# A nanobody against the tRNA-binding domain of phenylalanine–tRNA ligase

The starting design was a nanobody (VHH) that sat across both ends of its target's chain and a neighbouring loop. The target was the tRNA-binding domain of the phenylalanine–tRNA ligase beta subunit from Sodalis glossinidius.

Target sequence: AGRFTGVVVGRVVECRQHSNADKLRVTKVDVGGERLLDIVCGAPNCRAGLRVAVAMLGAVLPGDFKIKVAKLRGEPSEGMLCSFSELGITGDHDGIIELPAEAPIGQDIR

Starting nanobody: QVQLVETGGGLVQPGGSLRLSCTASGFTGSINLPTWYRQAPGKQRELVAVISTLNLMINYTDSVRGRFTISRDNTKNMVYLQMNSLKPEDTAVYYCNVNNSSSWGQGTQVTVSS

Predicted complex (target, then binder):
């Protein structure tokens, strides 16, 4: 086992600013499934086209933090776009992890 | 139970280089999320570097970025840390960990002294 479970490569397909929160982005994310996931992201570097580390529903992150369906200022969110700190990896970056453009969609990140 | 053996430490002058190796055994499957840590006297163990599958994520603590390089060889269950431009502040016992093991090796001492 690693520090976390349930985190896979995704691609941000759509990214729009949240109508009621300047720092939030409403995204649709491709993780290789039959449909895109709705995920709300508060990171300034979140943008369409980006390869990202997606904590899926049921993922367990450090601190026994389980990912569940949520609503953020009225928008549904069924996952999380992870930062290094959320995965228990010390780093110097604010914002979500940016993966290489060719990262295989759906690949377990560990 | 996971078993970890670190080698390659030693005494080196500032500006020198060392290459650390970690052999991991006692588990099934491939190495997950290899990580190097270090612990200086009187301090807590700190993360130095981490590498994920397919090198999708590689990250370093700020004080070593640009000087240290983590790598792995999955066919041999080996993890490496190439340390260049060593500074006295890098003096510590270095430990590897894989698969978030609660078991630790003995570590390997790195001493950087003029």
């Amino acid at each position: 086992a690693g520090r976390f479970t349930g985190v896979v490569v995704g691609r941000v397909v759509e990214c729009r600013q949240h109508s009621n929160a300047d720092k939030l982005r409403v995204t649709k994310v491709d993780v290789g499934g039959e449909r895109l996931l709705d995920i709300v992201c508060g990171a300034p570097n979140c943008r369409a086209g980006l390869r990202v580390a997606v904590a899926m529903l049921g993922a367990v992150l450090p601190g026994d933090f389980k990912i569940k369906v949520a609503k953020l200022r009225g928008e549904p969110s069924e996952g999380m776009l992870c930062s290094f700190s959320e995965l228990g990896i010390t780093g110097d970056h604010d914002g979500i992890i940016e993966l290489p453009a060719e990262a295989p969609i759906g690949q377990d990140i560990r | 139970q996971v078993q970890l053996v670190e080698t390659g430490g030693g005494l080196v002058q500032p500006g020198g280089s060392l290459r650390l190796s970690c052999t991991a055994s006692g588990f099934t499957g491939s190495i997950n999320l290899p990580t190097w840590y270090r612990q200086a006297p009187g301090k807590q163990r700190e993360l130095v570097a981490v590498i994920s599958t397919l090198n999708l994520m590689i990250n370093y603590t700020d004080s070593v970025r640009g000087r240290f390089t983590i790598s792995r060889d999955n066919t041999k269950n080996m993890v490496y840390l190439q340390m260049n431009s060593l500074k006295p502040e890098d003096t510590a016992v270095y430990y590897c960990n894989v698969n978030n093991s609660s078991s630790w090796g003995q570590g390997t001492q790195v001493t950087v002294s003029s």

Residues are numbered sequentially along each chain, without an antibody numbering scheme. Every structure and every effect on binding described here was computed by a predictive model, and none was measured.

CDR2 supplied much of the contact. Its V50, M57 and N59 lay against a largely hydrophobic target patch around F84 and I89, while residues 52 to 56 followed the target's C-terminal stretch from A103 to R110. The binder's L33, T35, Y37 and N100 gathered around target R3, and framework R65 formed a salt bridge with target D92.

## CDR2 and the two ends of the target chain

The first design carried L54->S/N99->M. Binder L54 had rested against target P104 and Q107, and N99, in CDR3, had grazed target A1 and G2. The pair was predicted to be harmful, and the nanobody could no longer be placed reliably. Serine offers little of leucine's nonpolar surface and methionine lacks asparagine's hydrogen-bonding amide, so either could have been responsible.

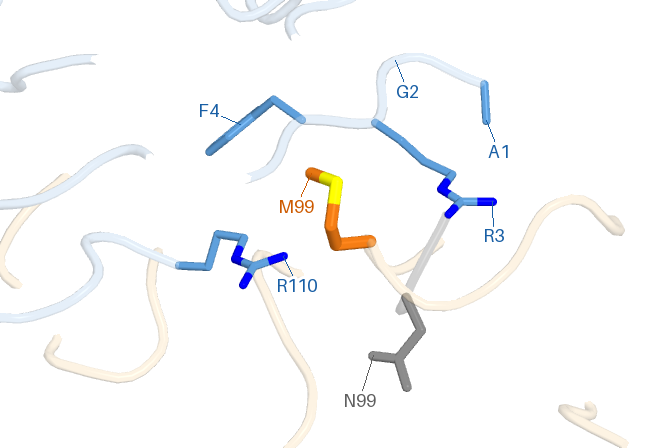
N99->M beside target A1, G2, R3, F4 and R110, with the old side chain in gray, the new one in orange and target residues in blue. These views use one predicted model apiece and draw its polar contacts as dashes; only those that persist from model to model count as bonds in the text.

Next came N32->W/L54->T, replacing a CDR1 asparagine that only brushed target R110 and the same leucine beside target P104 and Q107. These substitutions were predicted to be harmless, with no real gain, and the starting design was retained. W32 spread over target R3, F4 and R110, while T54 only skimmed target Q107 and R110. The nanobody shifted, and its Y37 lost the hydrogen bond to target R3. The broad indole ring may have made up for contact lost elsewhere.

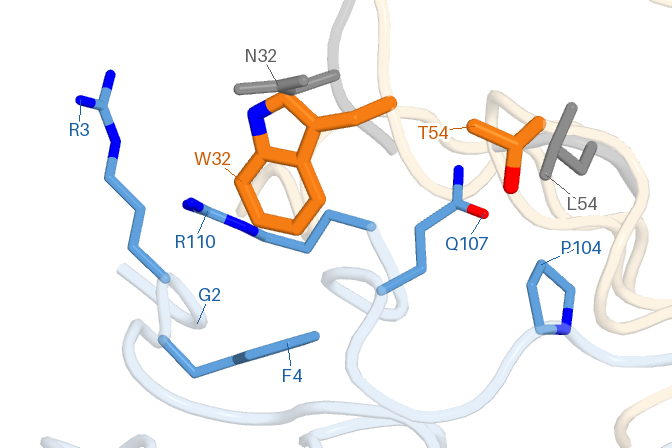
N32->W/L54->T with target G2, R3, F4, P104, Q107 and R110.

In T35->N/T53->F, the first threonine had hydrogen-bonded to target R3. The second had lain against target I109 and R110, sharing a backbone-to-backbone hydrogen bond with R110. The prediction was that the pair would be harmful, and no dependable binding arrangement emerged. A phenyl ring might crowd the closely paired backbones, although the altered hydrogen-bonding group at position 35 could also have mattered.

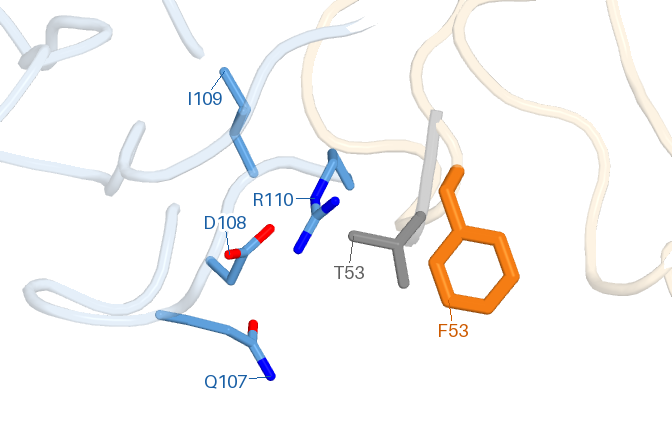
T53->F next to target Q107, D108, I109 and R110.

L56->G/S101->D changed a leucine that touched target A103 and a CDR3 serine with no lasting target contact. This design, too, was predicted to be harmful, leaving the nanobody's position uncertain. Glycine removes the nonpolar side chain and loosens the backbone, a plausible cost in a loop fitted to the target.

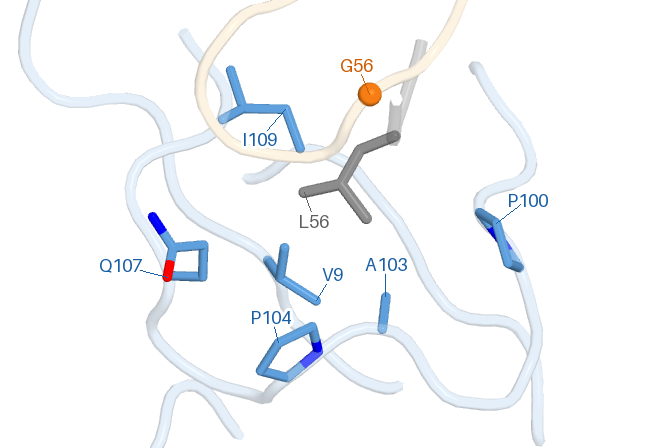
L56->G, overlaid on the earlier design's pose, with target V9, P100, A103, P104, Q107 and I109.

## The edge of the F84–I89 patch

L54->I/N59->L altered the leucine beside target P104 and Q107 and an asparagine that lay on target F84 and I89 while hydrogen-bonding to the backbone of target T90. Together they were predicted to be harmful, and the model found no convincing placement. Leucine at 59 cannot offer a side-chain hydrogen bond at this partly polar edge, and isoleucine at 54 branches closer to the backbone than leucine does. Their effects could not be separated.

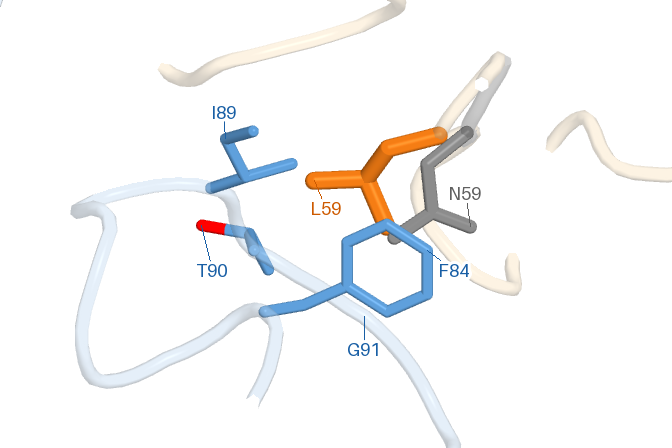
N59->L, overlaid on the earlier design's pose, with target F84, I89, T90 and G91.

N59->Q/S101->E lengthened that same asparagine at target F84, I89 and T90 and put an acid in place of the noncontacting CDR3 serine. The combination was predicted to be helpful and became the best design so far. Q59 stayed on target F84 and I89 without the bond to T90, and E101 made no stable contact. The binder also lost the L33 and Y37 contacts with target R3 and the salt bridge to target D92. These contacts do not explain the gain.

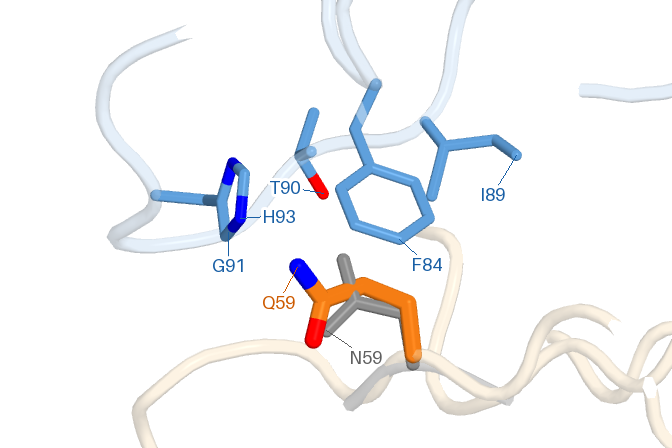
N59->Q with target F84, I89, T90, G91 and H93.

## CDR1 and CDR2 along the target's C-terminal stretch

On this new background, L56->E/E101->Q replaced the leucine at target A103 and neutralized the glutamate, which had no regular partner. The change was predicted to be very harmful, with no trustworthy pose. A carboxylate is probably a poor match for the nonpolar surface around target A103, though the lost charge at 101 may have contributed.

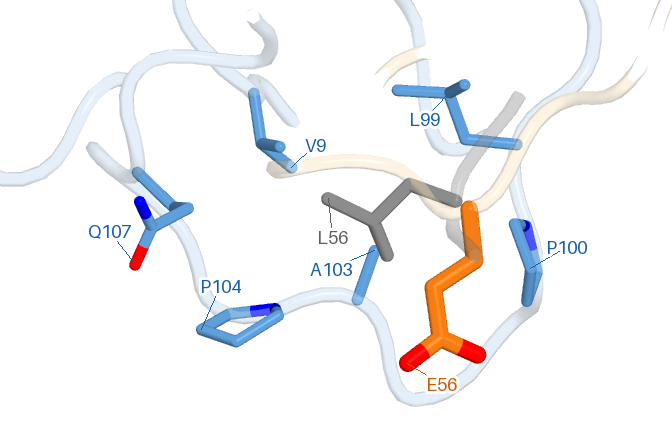
L56->E, overlaid on the earlier design's pose, with target V9, L99, P100, A103, P104 and Q107.

In N32->S/S52->N, the asparagine had by now settled against target R110, and the serine had hydrogen-bonded to the backbone of target I109. A strongly harmful effect was predicted, and the complex was left ill-defined. Serine at 32 offers the arginine less surface, while asparagine at 52 may not fit where a small hydroxyl had reached the target backbone.

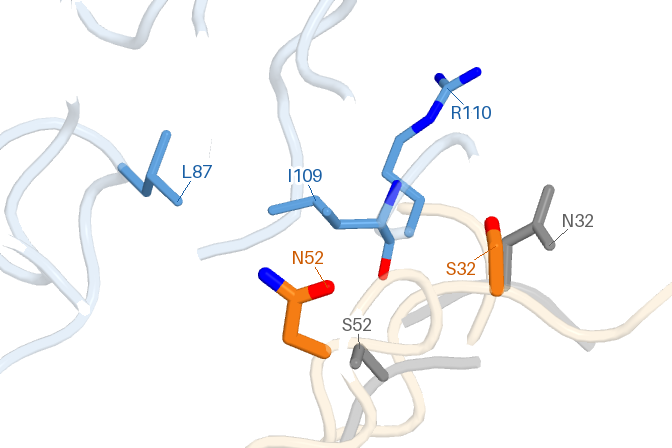
N32->S/S52->N, overlaid on the earlier design's pose, with target L87, I109 and R110.

L56->G/E101->T removed the side chain touching target A103 and shortened the noncontacting residue at 101. It was predicted to be very harmful, again without a reliable placement. Every design that replaced L56 had now fared badly, suggesting a need for nonpolar bulk there, but each had also changed position 101.

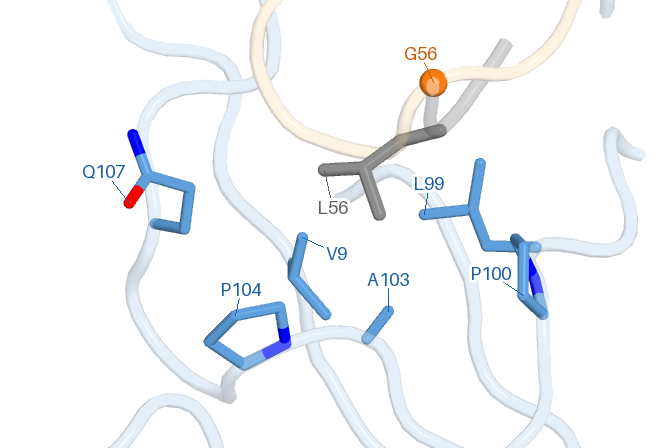
L56->G, overlaid on the earlier design's pose, with target V9, L99, P100, A103, P104 and Q107.

L33->N/T53->H changed two residues whose backbones both hydrogen-bonded to that of target R110. L33 also leaned on target F4 and R110, and T53 on target Q107, I109 and R110. The model predicted a severely harmful effect and could not settle on a pose. Backbone bonds can survive substitution in principle, but a polar group beside target F4 or a ring at 53 may have disturbed the fit that allowed them.

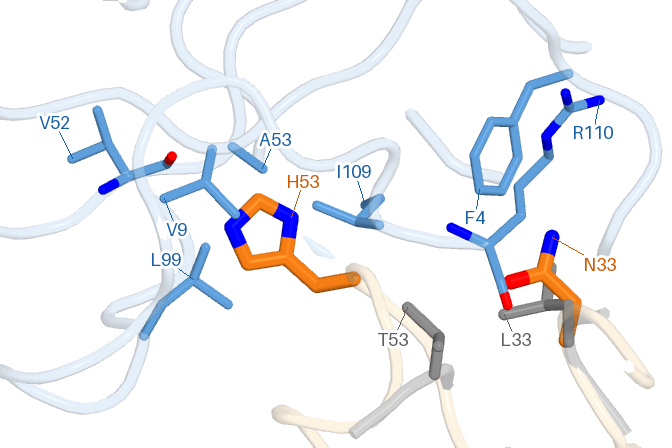
L33->N/T53->H, overlaid on the earlier design's pose, with target F4, V9, V52, A53, L99, I109 and R110.

## CDR3 and the target's arginines

N32->L/S102->D replaced the asparagine lying against target R110 and a CDR3 serine with no consistent contact. This pair was predicted to be helpful and was carried forward as the best design so far. L32 remained against target R110, and D102 lightly touched target R3. Binder N99 gained contact with target R110 and a hydrogen bond to the backbone of target G2, while M57 reached target L99 and T53 lost its packing against target I109. Leucine may suit the aliphatic part of the arginine side chain, or the substitutions may have seated CDR3 better.

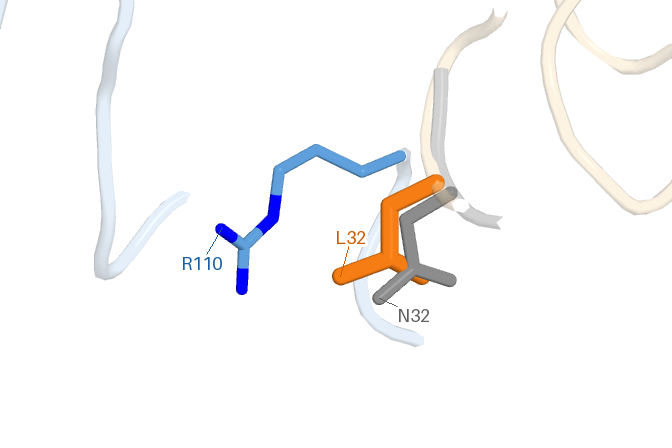
N32->L beside target R110.

Q59->N/E101->S restored two starting residues. Q59 had been lying on target F84 and I89, and E101 now had a backbone hydrogen bond to target R3. The reversal was predicted to be very harmful. N59 kept its hydrophobic neighbours and hydrogen-bonded to target H93, but S101 only grazed target R3, whose hydrogen bond passed to binder N100. The recent contacts of N99 and M57 disappeared, suggesting that one or both replaced residues had supported the wider arrangement.

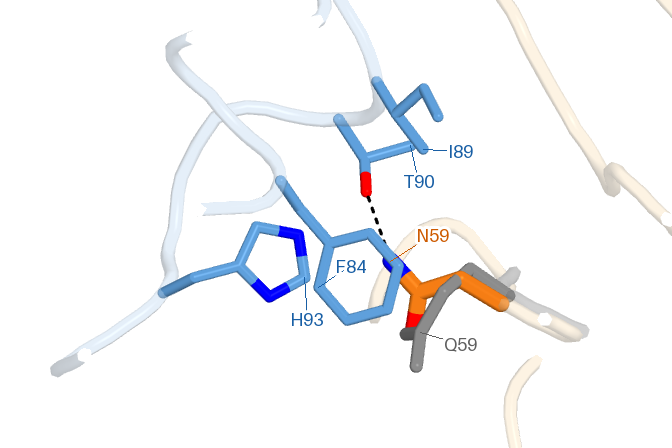
Q59->N with target F84, I89, T90 and H93.

Q59->N/D102->N shortened the same glutamine at target F84 and I89 and neutralized the aspartate that brushed target R3. Here also the predicted effect was strongly harmful. N59 hydrogen-bonded to target H93 and the T90 backbone, and N102 still brushed target R3. However, binder L33 lost its backbone bond to target R110, N99 its bond to target G2, and M57 its contact with target L99. The shorter amide at 59, common to both setbacks, may have gained local bonds at the expense of the overall fit, though it was never tested alone.

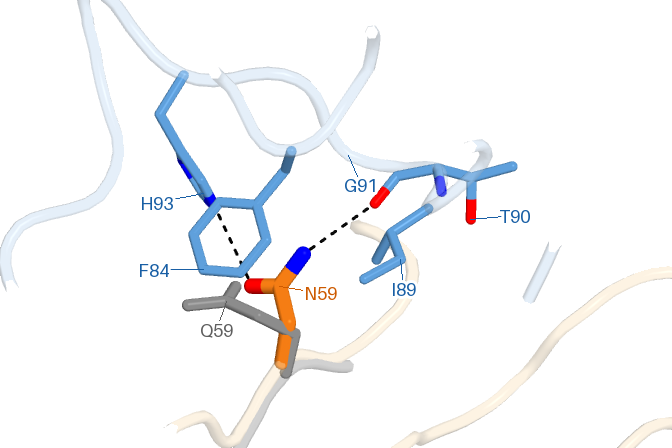
Q59->N with target F84, I89, T90, G91 and H93.

## The hydrophobic patch and the surroundings of R110

M57->F/D102->T replaced a methionine nestled among target F84, I97, L99 and I109, along with the aspartate at the fringe of target R3. Predicted to be helpful, it became the best design so far. F57 contacted target F84, I89 and I109, T102 made fuller contact with target R3, and binder L56 now reached target I109. A rigid aromatic ring plausibly suits this hydrophobic patch, although T102 may share the credit. An acid at 102 was evidently not essential.

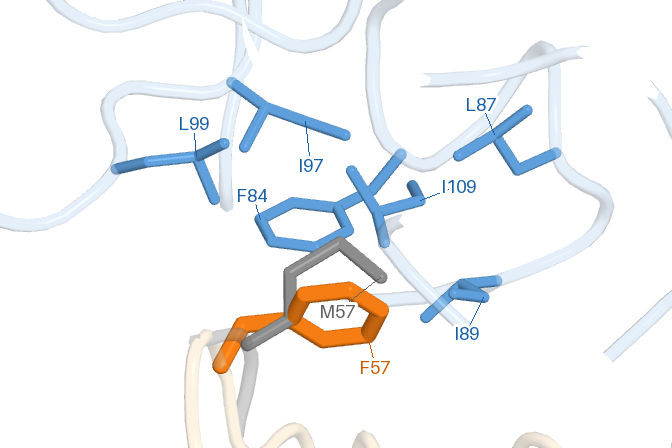
M57->F among target F84, L87, I89, I97, L99 and I109.

L32->F/S52->G changed the leucine on target R110 and a serine that now only skimmed target I109 and R110. The result was predicted to be very harmful, and no credible pose remained. Bulk at 32 is an incomplete explanation, since tryptophan had been tolerated in an earlier setting. Glycine at 52 may instead have made CDR2 too flexible.

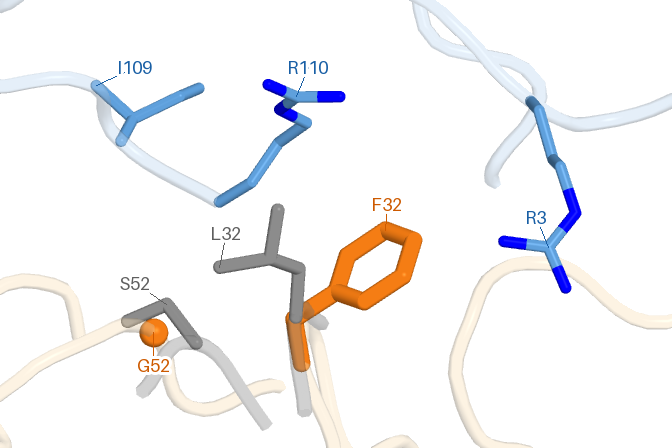
L32->F/S52->G with target R3, I109 and R110.

S30->P/T53->D replaced a CDR1 serine without steady contact and the threonine hydrogen-bonded to the backbone of target R110. The pair was predicted to be harmless but brought no clear advantage, so it was not kept. P30 made no lasting contact, and binder L54 regained target P104. D53 kept the backbone-to-backbone bond while losing threonine's additional one, suggesting that the backbone pairing mattered more than the hydroxyl.

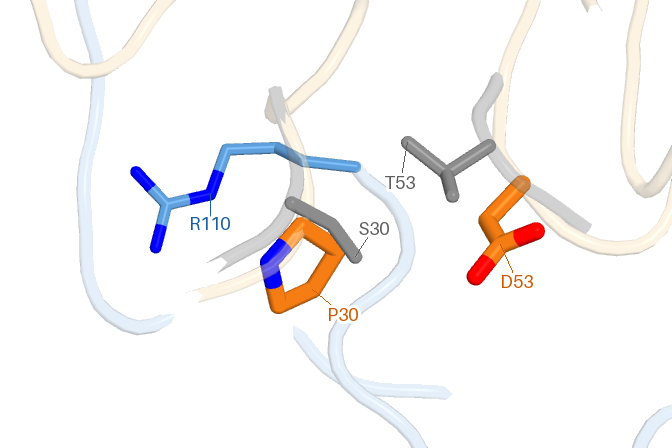
S30->P/T53->D with target R110.

## What the target asks of a binder

The best design overall was the one produced by M57->F/D102->T. Relative to the start, it carried N32->L, M57->F, N59->Q, S101->E and S102->T. Its predicted binding was far better, although the modelled interface was only moderately certain.

Final nanobody: QVQLVETGGGLVQPGGSLRLSCTASGFTGSILLPTWYRQAPGKQRELVAVISTLNLFIQYTDSVRGRFTISRDNTKNMVYLQMNSLKPEDTAVYYCNVNNETSWGQGTQVTVSS

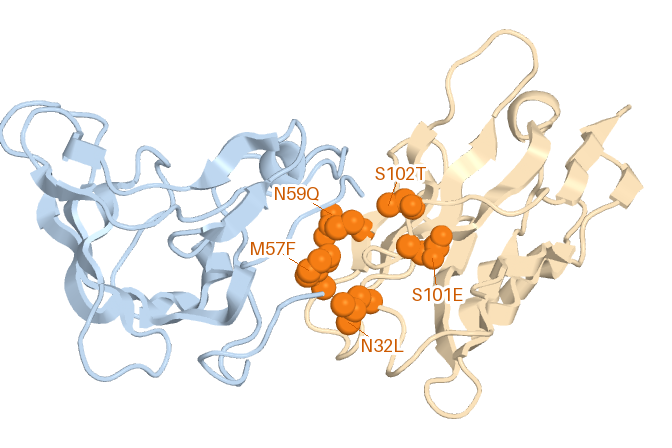
The whole final complex, with the target in pale blue, the binder in pale orange and side chains that differ from the start as orange spheres.

Because substitutions came in pairs, preferences at single positions remain inferences. The predictions favored nonpolar coverage of target F84, I89, A103 and I109 by binder V50, L56 and an aromatic F57. At the patch's edge they favored glutamine at 59, which in the final design combined packing with a hydrogen bond to target H93.

Target R110 was the other focus. The favored binder placed leucines at 32 and 33 against it, paired the backbones of 33 and 53 with its backbone, and kept a small serine at 52 and a compact residue at 53. In CDR3, a polar N99 bridged target R110 and the backbone of target G2 and F4, while the E101 backbone and T102 engaged target R3.

The predictions argued against glycine or an acid at binder position 56, rings at 53, asparagine at 33, replacement of S52, and asparagine or leucine at 59. They favored preserving the fit across the whole site over adding hydrogen bonds in one corner of it.